The target was an HTH luxR-type domain-containing protein from Cytophagales.

Target sequence: MEKSITNINHVLSPREHEVLRLISTGYKRDEIAHKMQISKLTYDGYRKNIRMKLGIKNQADWMKVLYQISIKS

Starting nanobody, numbered sequentially along the chain: QVQLQESGGGLEQAGDSLRLSCAASGLISSTLFAGWFRQAPGKEREFVAYINLLLDRTYYTNSVKGRFTISRDNAKNTVYLQMNSLKPEDTAVYYCARALTGRGVTTPEGYAYWGQGTQVTVSS

The predicted pose of the binder on its target:
């Protein structure tokens, strides 16, 4: 479990990691885009890159990743 | 720097089983995907299977679905390919590989680190 979080840190860009962290905290698309001072479409691009890099295929995969992030915080 | 070493190749009869192993050492925490590829004489290296080491999700090329299983043992930093119901068409050099991310992991170009290959020969 703990080394899985370390792997995520090694493969995501700082901005991608920030997106993932904000999702795990509970912020929604519009709120994240606002906080990061980016467009909603740019946010969608980060989210797509995160899915591709981590191999997320469905909601269960998302839940696993988000749980790992939440227990680190 | 990730170093990979395959083992377990050999000569088998059609219908038999064989397990390949891929031991990894070095900075393995930076690689999220492990894959197996194979190359028959005169052919290009082709994708066989991958495992997402973060999520435990697996994926197989169609010709091996239901016969091959990729798995891992985290304690040993080893990834396996269990090959059941072997066919002569499975004859190839098998390579294990590691990728940093999920981009392009069904192609050789997606993988940063490779083993030396182990020969699998299946006779009728």
């Amino acid at each position: 479990m703990e080394k899985s979080i370390t792997n995520i840190n090694h493969v995501l860009s700082p901005r991608e990691h920030e997106v993932l962290r904000l999702i795990s905290t509970g912020y929604k698309r519009d709120e994240i885009a606002h906080k990061m001072q980016i467009s909603k479409l740019t946010y969608d691009g980060y989210r797509k890159n995160i899915r591709m890099k981590l191999g997320i295929k469905n909601q269960a995969d998302w839940m696993k990743v988000l749980y790992q992030i939440s227990i680190k915080s | 720097q990730v170093q990979l070493q395959e083992s377990g190749g050999g000569l088998e009869q059609a219908g038999d089983s064989l397990r390949l192993s891929c031991a990894a050492s070095g900075l393995i925490s930076s690689t999220l995907f492990a894959g197996w590829f194979r190359q028959a004489p005169g052919k290009e290296r082709e994708f066989v299977a991958y495992i997402n080491l973060l999520l435990d999700r697996t994926y197989y090329t169609n010709s091996v679905k239901g016969r091959f299983t990729i798995s891992r043992d985290n304690a040993k930093n080893t990834v396996y390919l269990q090959m059941n119901s072997l066919k002569p068409e499975d004859t190839a050099v098998y390579y294990c590989a590691r990728a940093l991310t999920g981009r392009g992991v069904t192609t050789p170009e997606g993988y940063a680190y490779w083993g030396q290959g182990t020969q699998v020969t299946v006779s009728s």

All structures and binding outcomes below were predicted, with no affinity measurements behind them.

The first mutant combined F33Y in CDR1 with L54T in CDR2. Binder Phe33 had rested on target Leu54, and the binder's own Leu54 on target Ser4, Ile8 and Leu54. Predicted affinity decreased sharply, so the starting design remained the baseline. No reliable complex was modelled, perhaps because both swaps brought hydroxyl groups to a largely nonpolar patch.

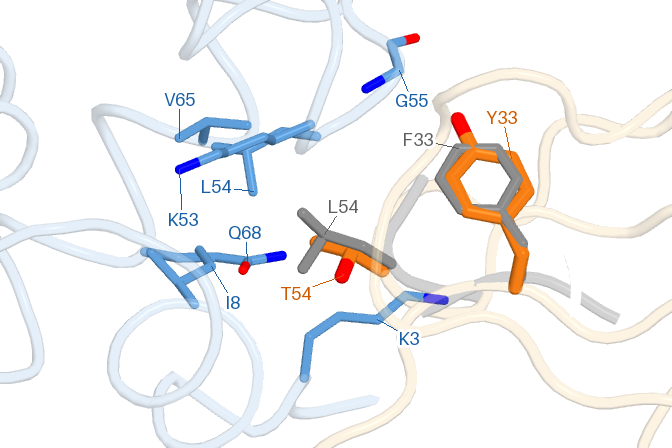
F33Y and L54T near target Ile8, Leu54 and Gly55, with old side chains gray, new ones orange and target residues blue. Here and below, any dashes link polar atoms that lie close in one sampled model; the text follows the consensus of the predictions, so the two can differ.

L55I altered a CDR2 leucine lying against target Ile56, Asp61 and Lys64. Predicted affinity was essentially unchanged, and the swap was set aside. Isoleucine kept the Asp61 and Lys64 contacts but lost Ile56, while binder Phe33 reached target Gly55, apparently an even trade.

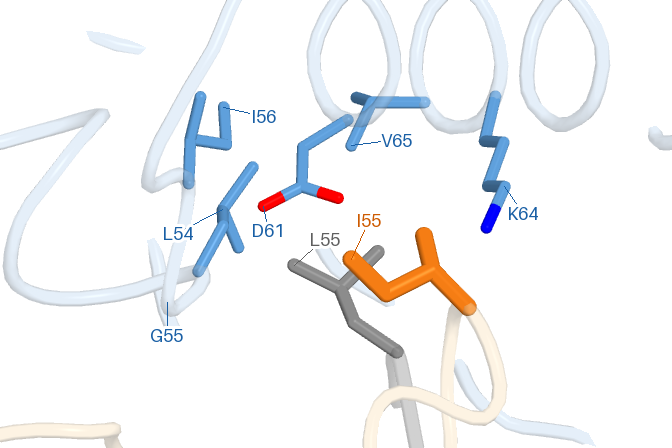
L55I beside target Ile56, Asp61 and Lys64.

Next, Y50F was paired with G102R. Binder Tyr50 had grazed target Lys57, and Gly102 in CDR3 had formed a backbone hydrogen bond with target Lys53. A large decrease in predicted affinity followed. Arg102 kept that bond and touched target Gly55, but brought its positive charge near Lys57, a possible source of repulsion. Binder Phe50 made no lasting contact, and Phe33 left target Leu54.

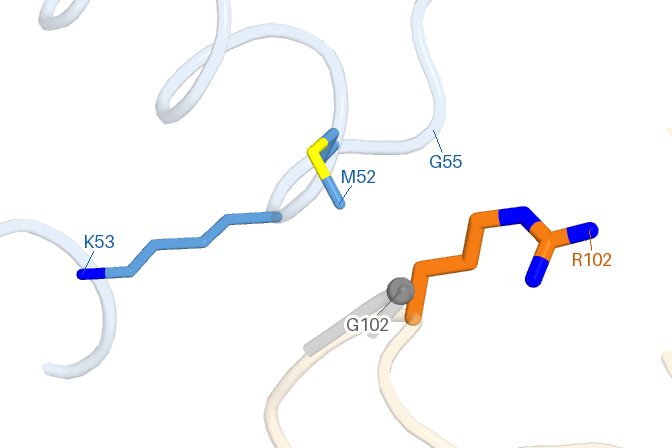
G102R with target Met52, Lys53 and Gly55.

S29R and R57D replaced a CDR1 serine that brushed target Asn7 and His10 and a CDR2 arginine that lay along target Lys57 and formed a salt bridge with Asp61. Predicted affinity held roughly level, and neither swap was kept. Arg29 only skimmed target Thr6 and Asn7. Asp57 paired with target Lys57 but sat near Asp61, suggesting that either charge met both attraction and repulsion here.

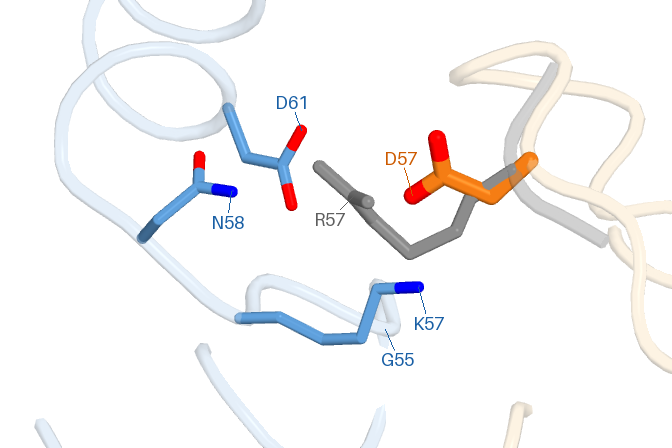
R57D beside target Lys57 and Asp61.

R103V shortened a CDR3 side chain that rested on target Met52. This made little difference to predicted affinity, and the baseline stood. Valine also reached Met52, so the contact probably needed nonpolar atoms more than charge.

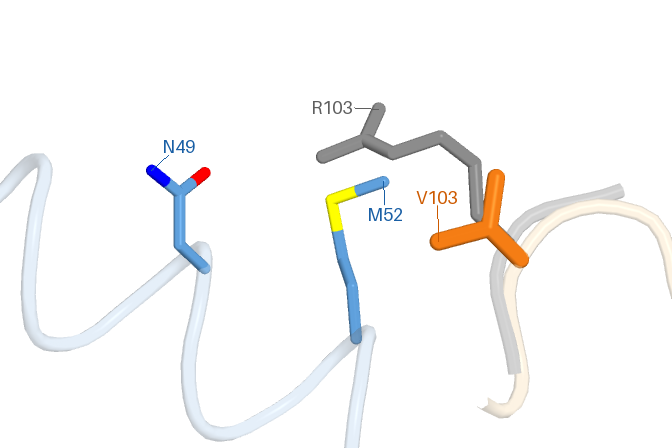
R103V near target Asn49 and Met52.

In the mutant carrying F33W and T101Q, the original Phe33 had touched target Leu54, and Thr101 in CDR3 had touched target Val11 and Lys53. Predicted affinity decreased steeply. Trp33 lay on target Gly55 instead, Gln101 found no stable partner, and binder Gly102 lost its bond to Lys53. The larger side chains may have displaced CDR3, outweighing new contacts from binder Ser29 and Leu55.

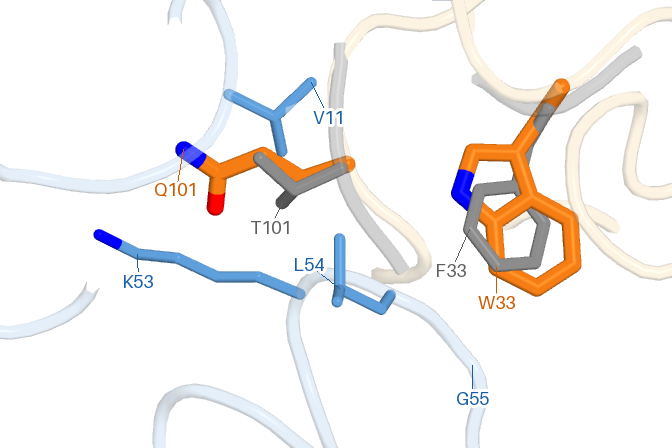
F33W and T101Q among target Val11, Lys53, Leu54 and Gly55.

N52Y and L54H both fell in CDR2, where Asn52 had hydrogen-bonded to the backbone of target Leu54, and binder Leu54 had contacted target Ser4, Ile8 and Leu54. The result was a large decrease in predicted affinity, with no dependable binding mode. The rings may have fitted poorly where a small amide and an aliphatic chain had sat.

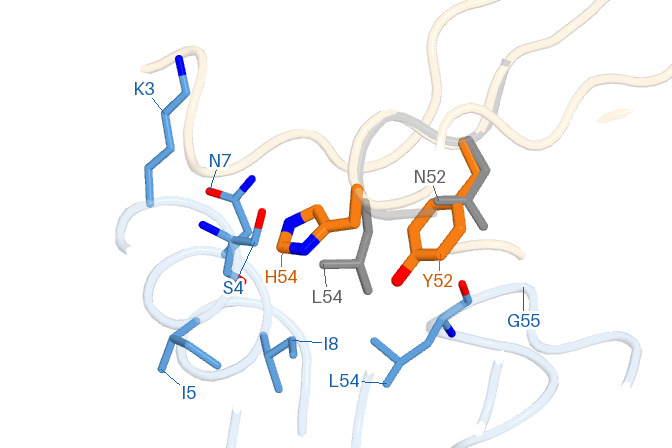
N52Y and L54H, overlaid on the baseline pose, near target Ser4, Ile8 and Leu54.

L32V trimmed a CDR1 leucine that touched target Asn7, Val11 and Leu54. Predicted affinity increased, and this mutant became the baseline. Valine retained Val11 and Leu54, and its smaller size seemed to let the loop settle closer: binder Ile28 met target Ile5, Ser29 hydrogen-bonded to His10, and the Thr31 backbone bonded to Thr6. These gains evidently outweighed binder Phe33 leaving target Leu54 and Thr101 leaving Val11.

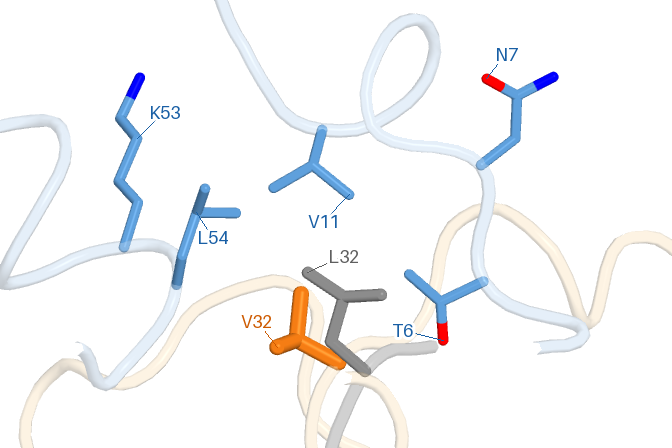
L32V beside target Asn7, Val11 and Leu54.

N52W and G102Y were then added. Binder Asn52 had bonded to the backbone of target Leu54, and Gly102 to the backbones of Met52 and Lys53. Predicted affinity decreased greatly, and the pair was dropped. The complex could not be modelled with confidence, plausibly because bulky rings obstructed the close approach these bonds required.

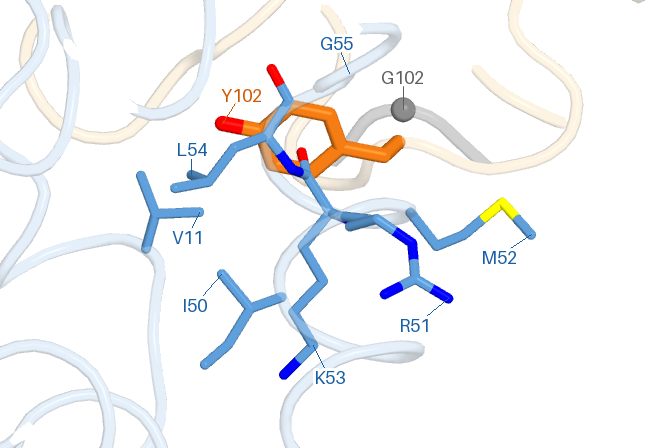
G102Y, overlaid on the baseline pose, near target Met52, Lys53 and Leu54.

Another mutant joined R57N with T101N. Binder Arg57 had contacted target Lys57 and paired with Asp61, while Thr101 had leaned on Lys53. With predicted affinity about the same, the baseline was retained. Asn57 hydrogen-bonded to Asp61, and Asn101 touched target Met52 and Lys53, so the salt bridge appeared replaceable.

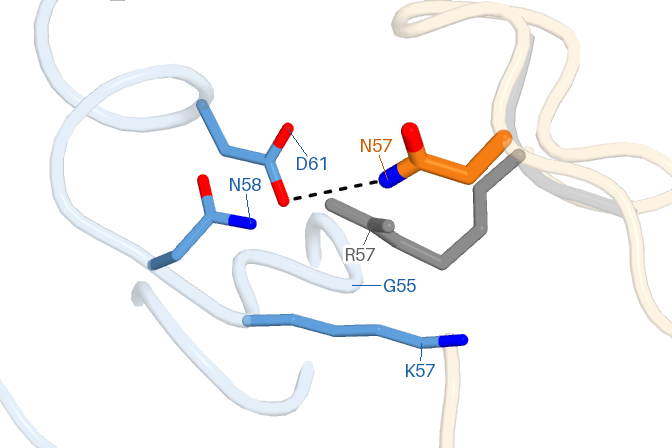
R57N beside target Lys57 and Asp61.

L55I was revisited alongside Y50H. Binder Tyr50 had no persistent target contact, whereas Leu55 touched target Ile56, Asp61 and Lys64 and bonded to Lys64 through its backbone. Predicted affinity increased, and both swaps entered the baseline. His50 still had no steady partner. Ile55 gave up Ile56 and the hydrogen bond but reached target Val65, as did binder Leu54. Better nonpolar packing may have helped, although L55I alone had been neutral earlier and an indirect effect of His50 remained possible.

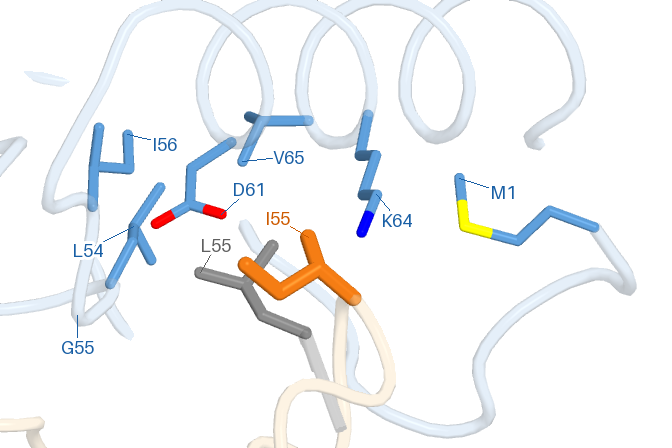
L55I among target Ile56, Asp61, Lys64 and Val65.

D56Y was combined with T101N. Asp56 in CDR2 had only grazed target Met1, and Thr101 had rested on target Lys53. An increase in predicted affinity made this the new baseline. Tyr56 lay against target Met1, Glu2 and Ser4 and hydrogen-bonded to the backbone from Glu2 to Ser4. Binder Leu54 gained a backbone bond to target Gln68, and framework Arg72 a salt bridge to Glu2. Asn101 simply kept Lys53, so the new grip on the target's N-terminus was the likelier cause.

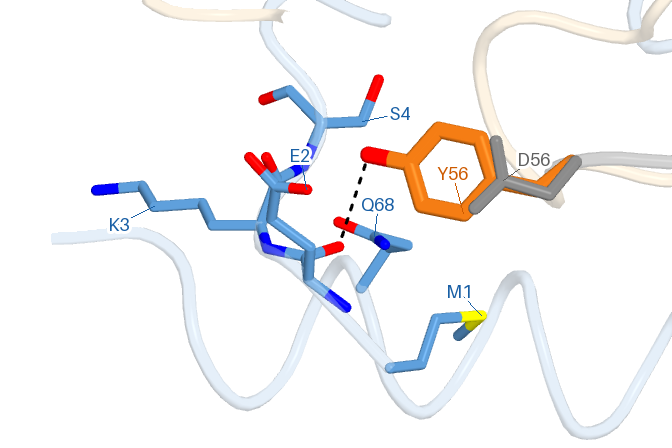
D56Y beside target Met1, Glu2, Lys3 and Ser4.

The reversion I55L removed the isoleucine contacting target Asp61, Lys64 and Val65. Predicted affinity decreased, and Ile55 stayed. Leucine traded Val65 for Ile56, binder Leu54 lost its packing against target Val65 and Gln68 while gaining Thr6, and binder Ile28 left target Ile5. In this background, isoleucine's branching apparently helped position its neighbour.

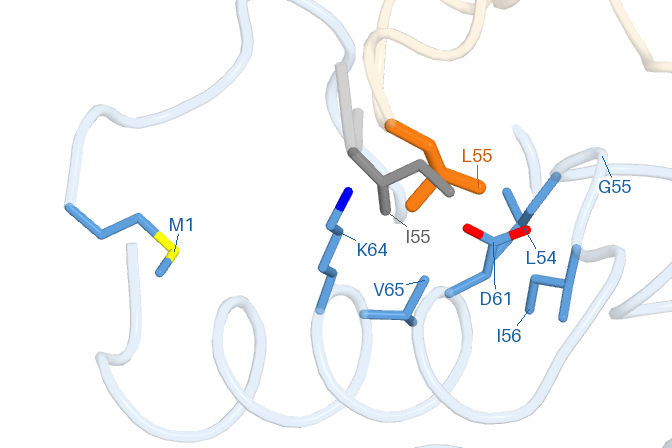
I55L among target Ile56, Asp61, Lys64 and Val65.

L53F and L54G changed adjacent CDR2 leucines. The Leu53 backbone had bonded to target Ser4, and binder Leu54 had nestled among target Ile8, Leu54, Val65 and Gln68, bonding to the last. Predicted affinity decreased markedly, and no credible complex emerged. Glycine probably left that pocket empty, though the phenylalanine may also have contributed.

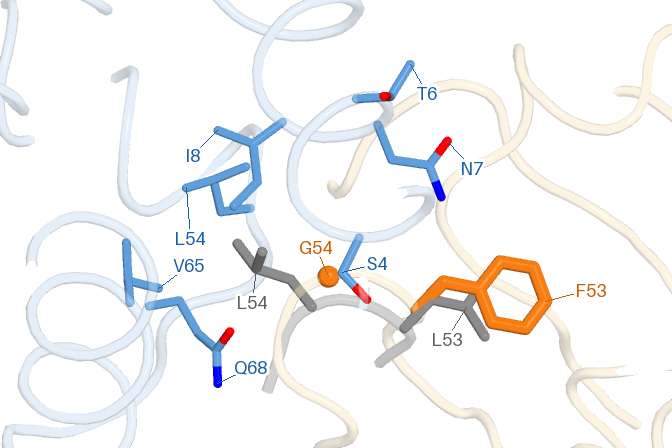
L53F and L54G near target Ser4, Ile8, Leu54, Val65 and Gln68.

I55L and Y56D together restored two starting residues. Ile55 had touched target Asp61, Lys64 and Val65, and Tyr56 had held the target from Met1 to Ser4. The decrease in predicted affinity was large, exceeding that for I55L alone. Asp56 merely brushed Met1, binder Leu54 again slipped from target Val65 and Gln68, and Arg57 lost a bond to the backbone of target Gly55. The extra loss pointed to the value of tyrosine's ring and hydrogen bonds.

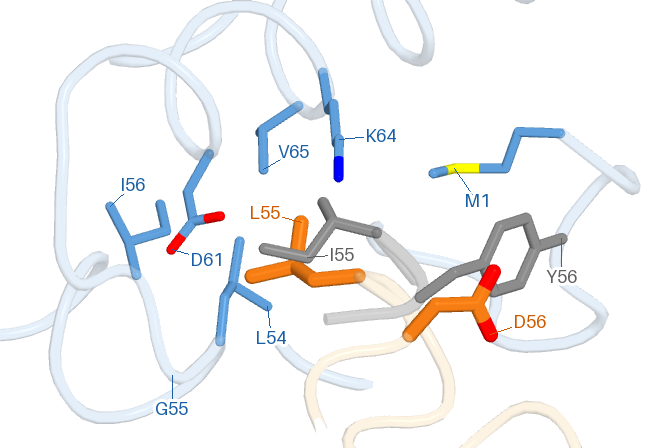
I55L and Y56D with target Met1, Asp61, Lys64 and Val65.

L54N put an amide in place of the binder leucine surrounded by target Ile8, Leu54, Val65 and Gln68. On its own, this swap greatly decreased predicted affinity and left the binding mode unresolved. Asparagine resembles leucine in size, so its polarity was the probable problem in this mostly hydrophobic pocket.

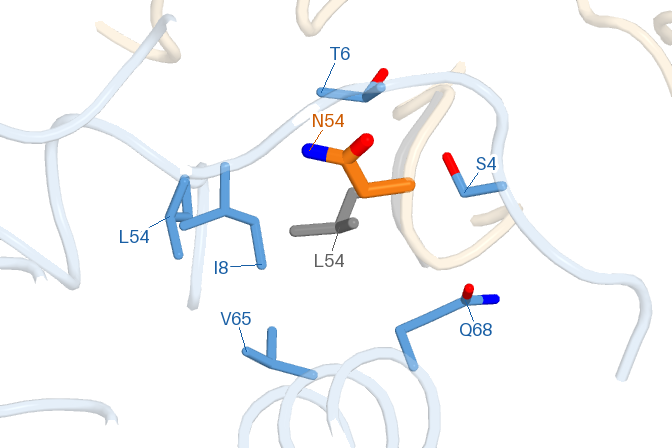
L54N, overlaid on the baseline pose, near target Ile8, Leu54, Val65 and Gln68.

The best design carried L32V, Y50H, L55I, D56Y and T101N. Its interface was confidently modelled, and its predicted affinity was far above that of the starting nanobody.

Final sequence: QVQLQESGGGLEQAGDSLRLSCAASGLISSTVFAGWFRQAPGKEREFVAHINLLIYRTYYTNSVKGRFTISRDNAKNTVYLQMNSLKPEDTAVYYCARALNGRGVTTPEGYAYWGQGTQVTVSS

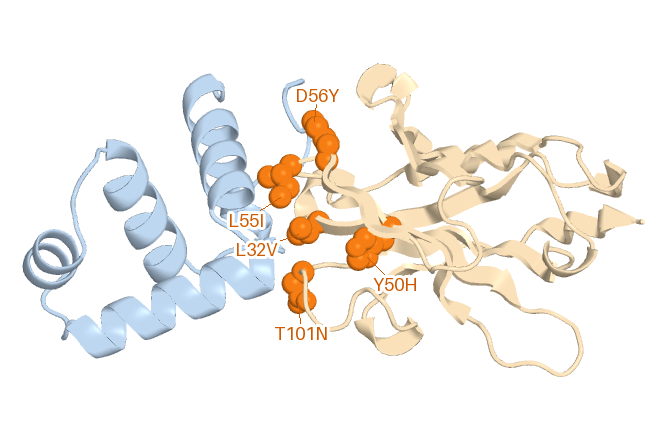
The final complex, with the target pale blue, the binder pale orange and side chains that differ from the start shown as orange spheres.

Overall, the predictions favored a hydrophobic CDR2 anchor: binder Leu54 among target Ile8, Leu54, Val65 and Gln68, supported by the branched Ile55. They also favored tyrosine at binder position 56, offering both a ring and hydrogen bonds to the target's N-terminus, and a compact valine at position 32 against target Val11 and Leu54. Binder Asn52 and Gly102 bonded to the target backbone from Met52 to Leu54, while binder positions 57 and 103 tolerated changes of charge.

The clearest thing to avoid was replacing binder Leu54 with a polar residue or glycine. Larger side chains at binder positions 33, 52, 101 and 102 also accompanied large predicted losses, apart from the modest change to Asn101, but these were tested only in pairs and could not be blamed individually.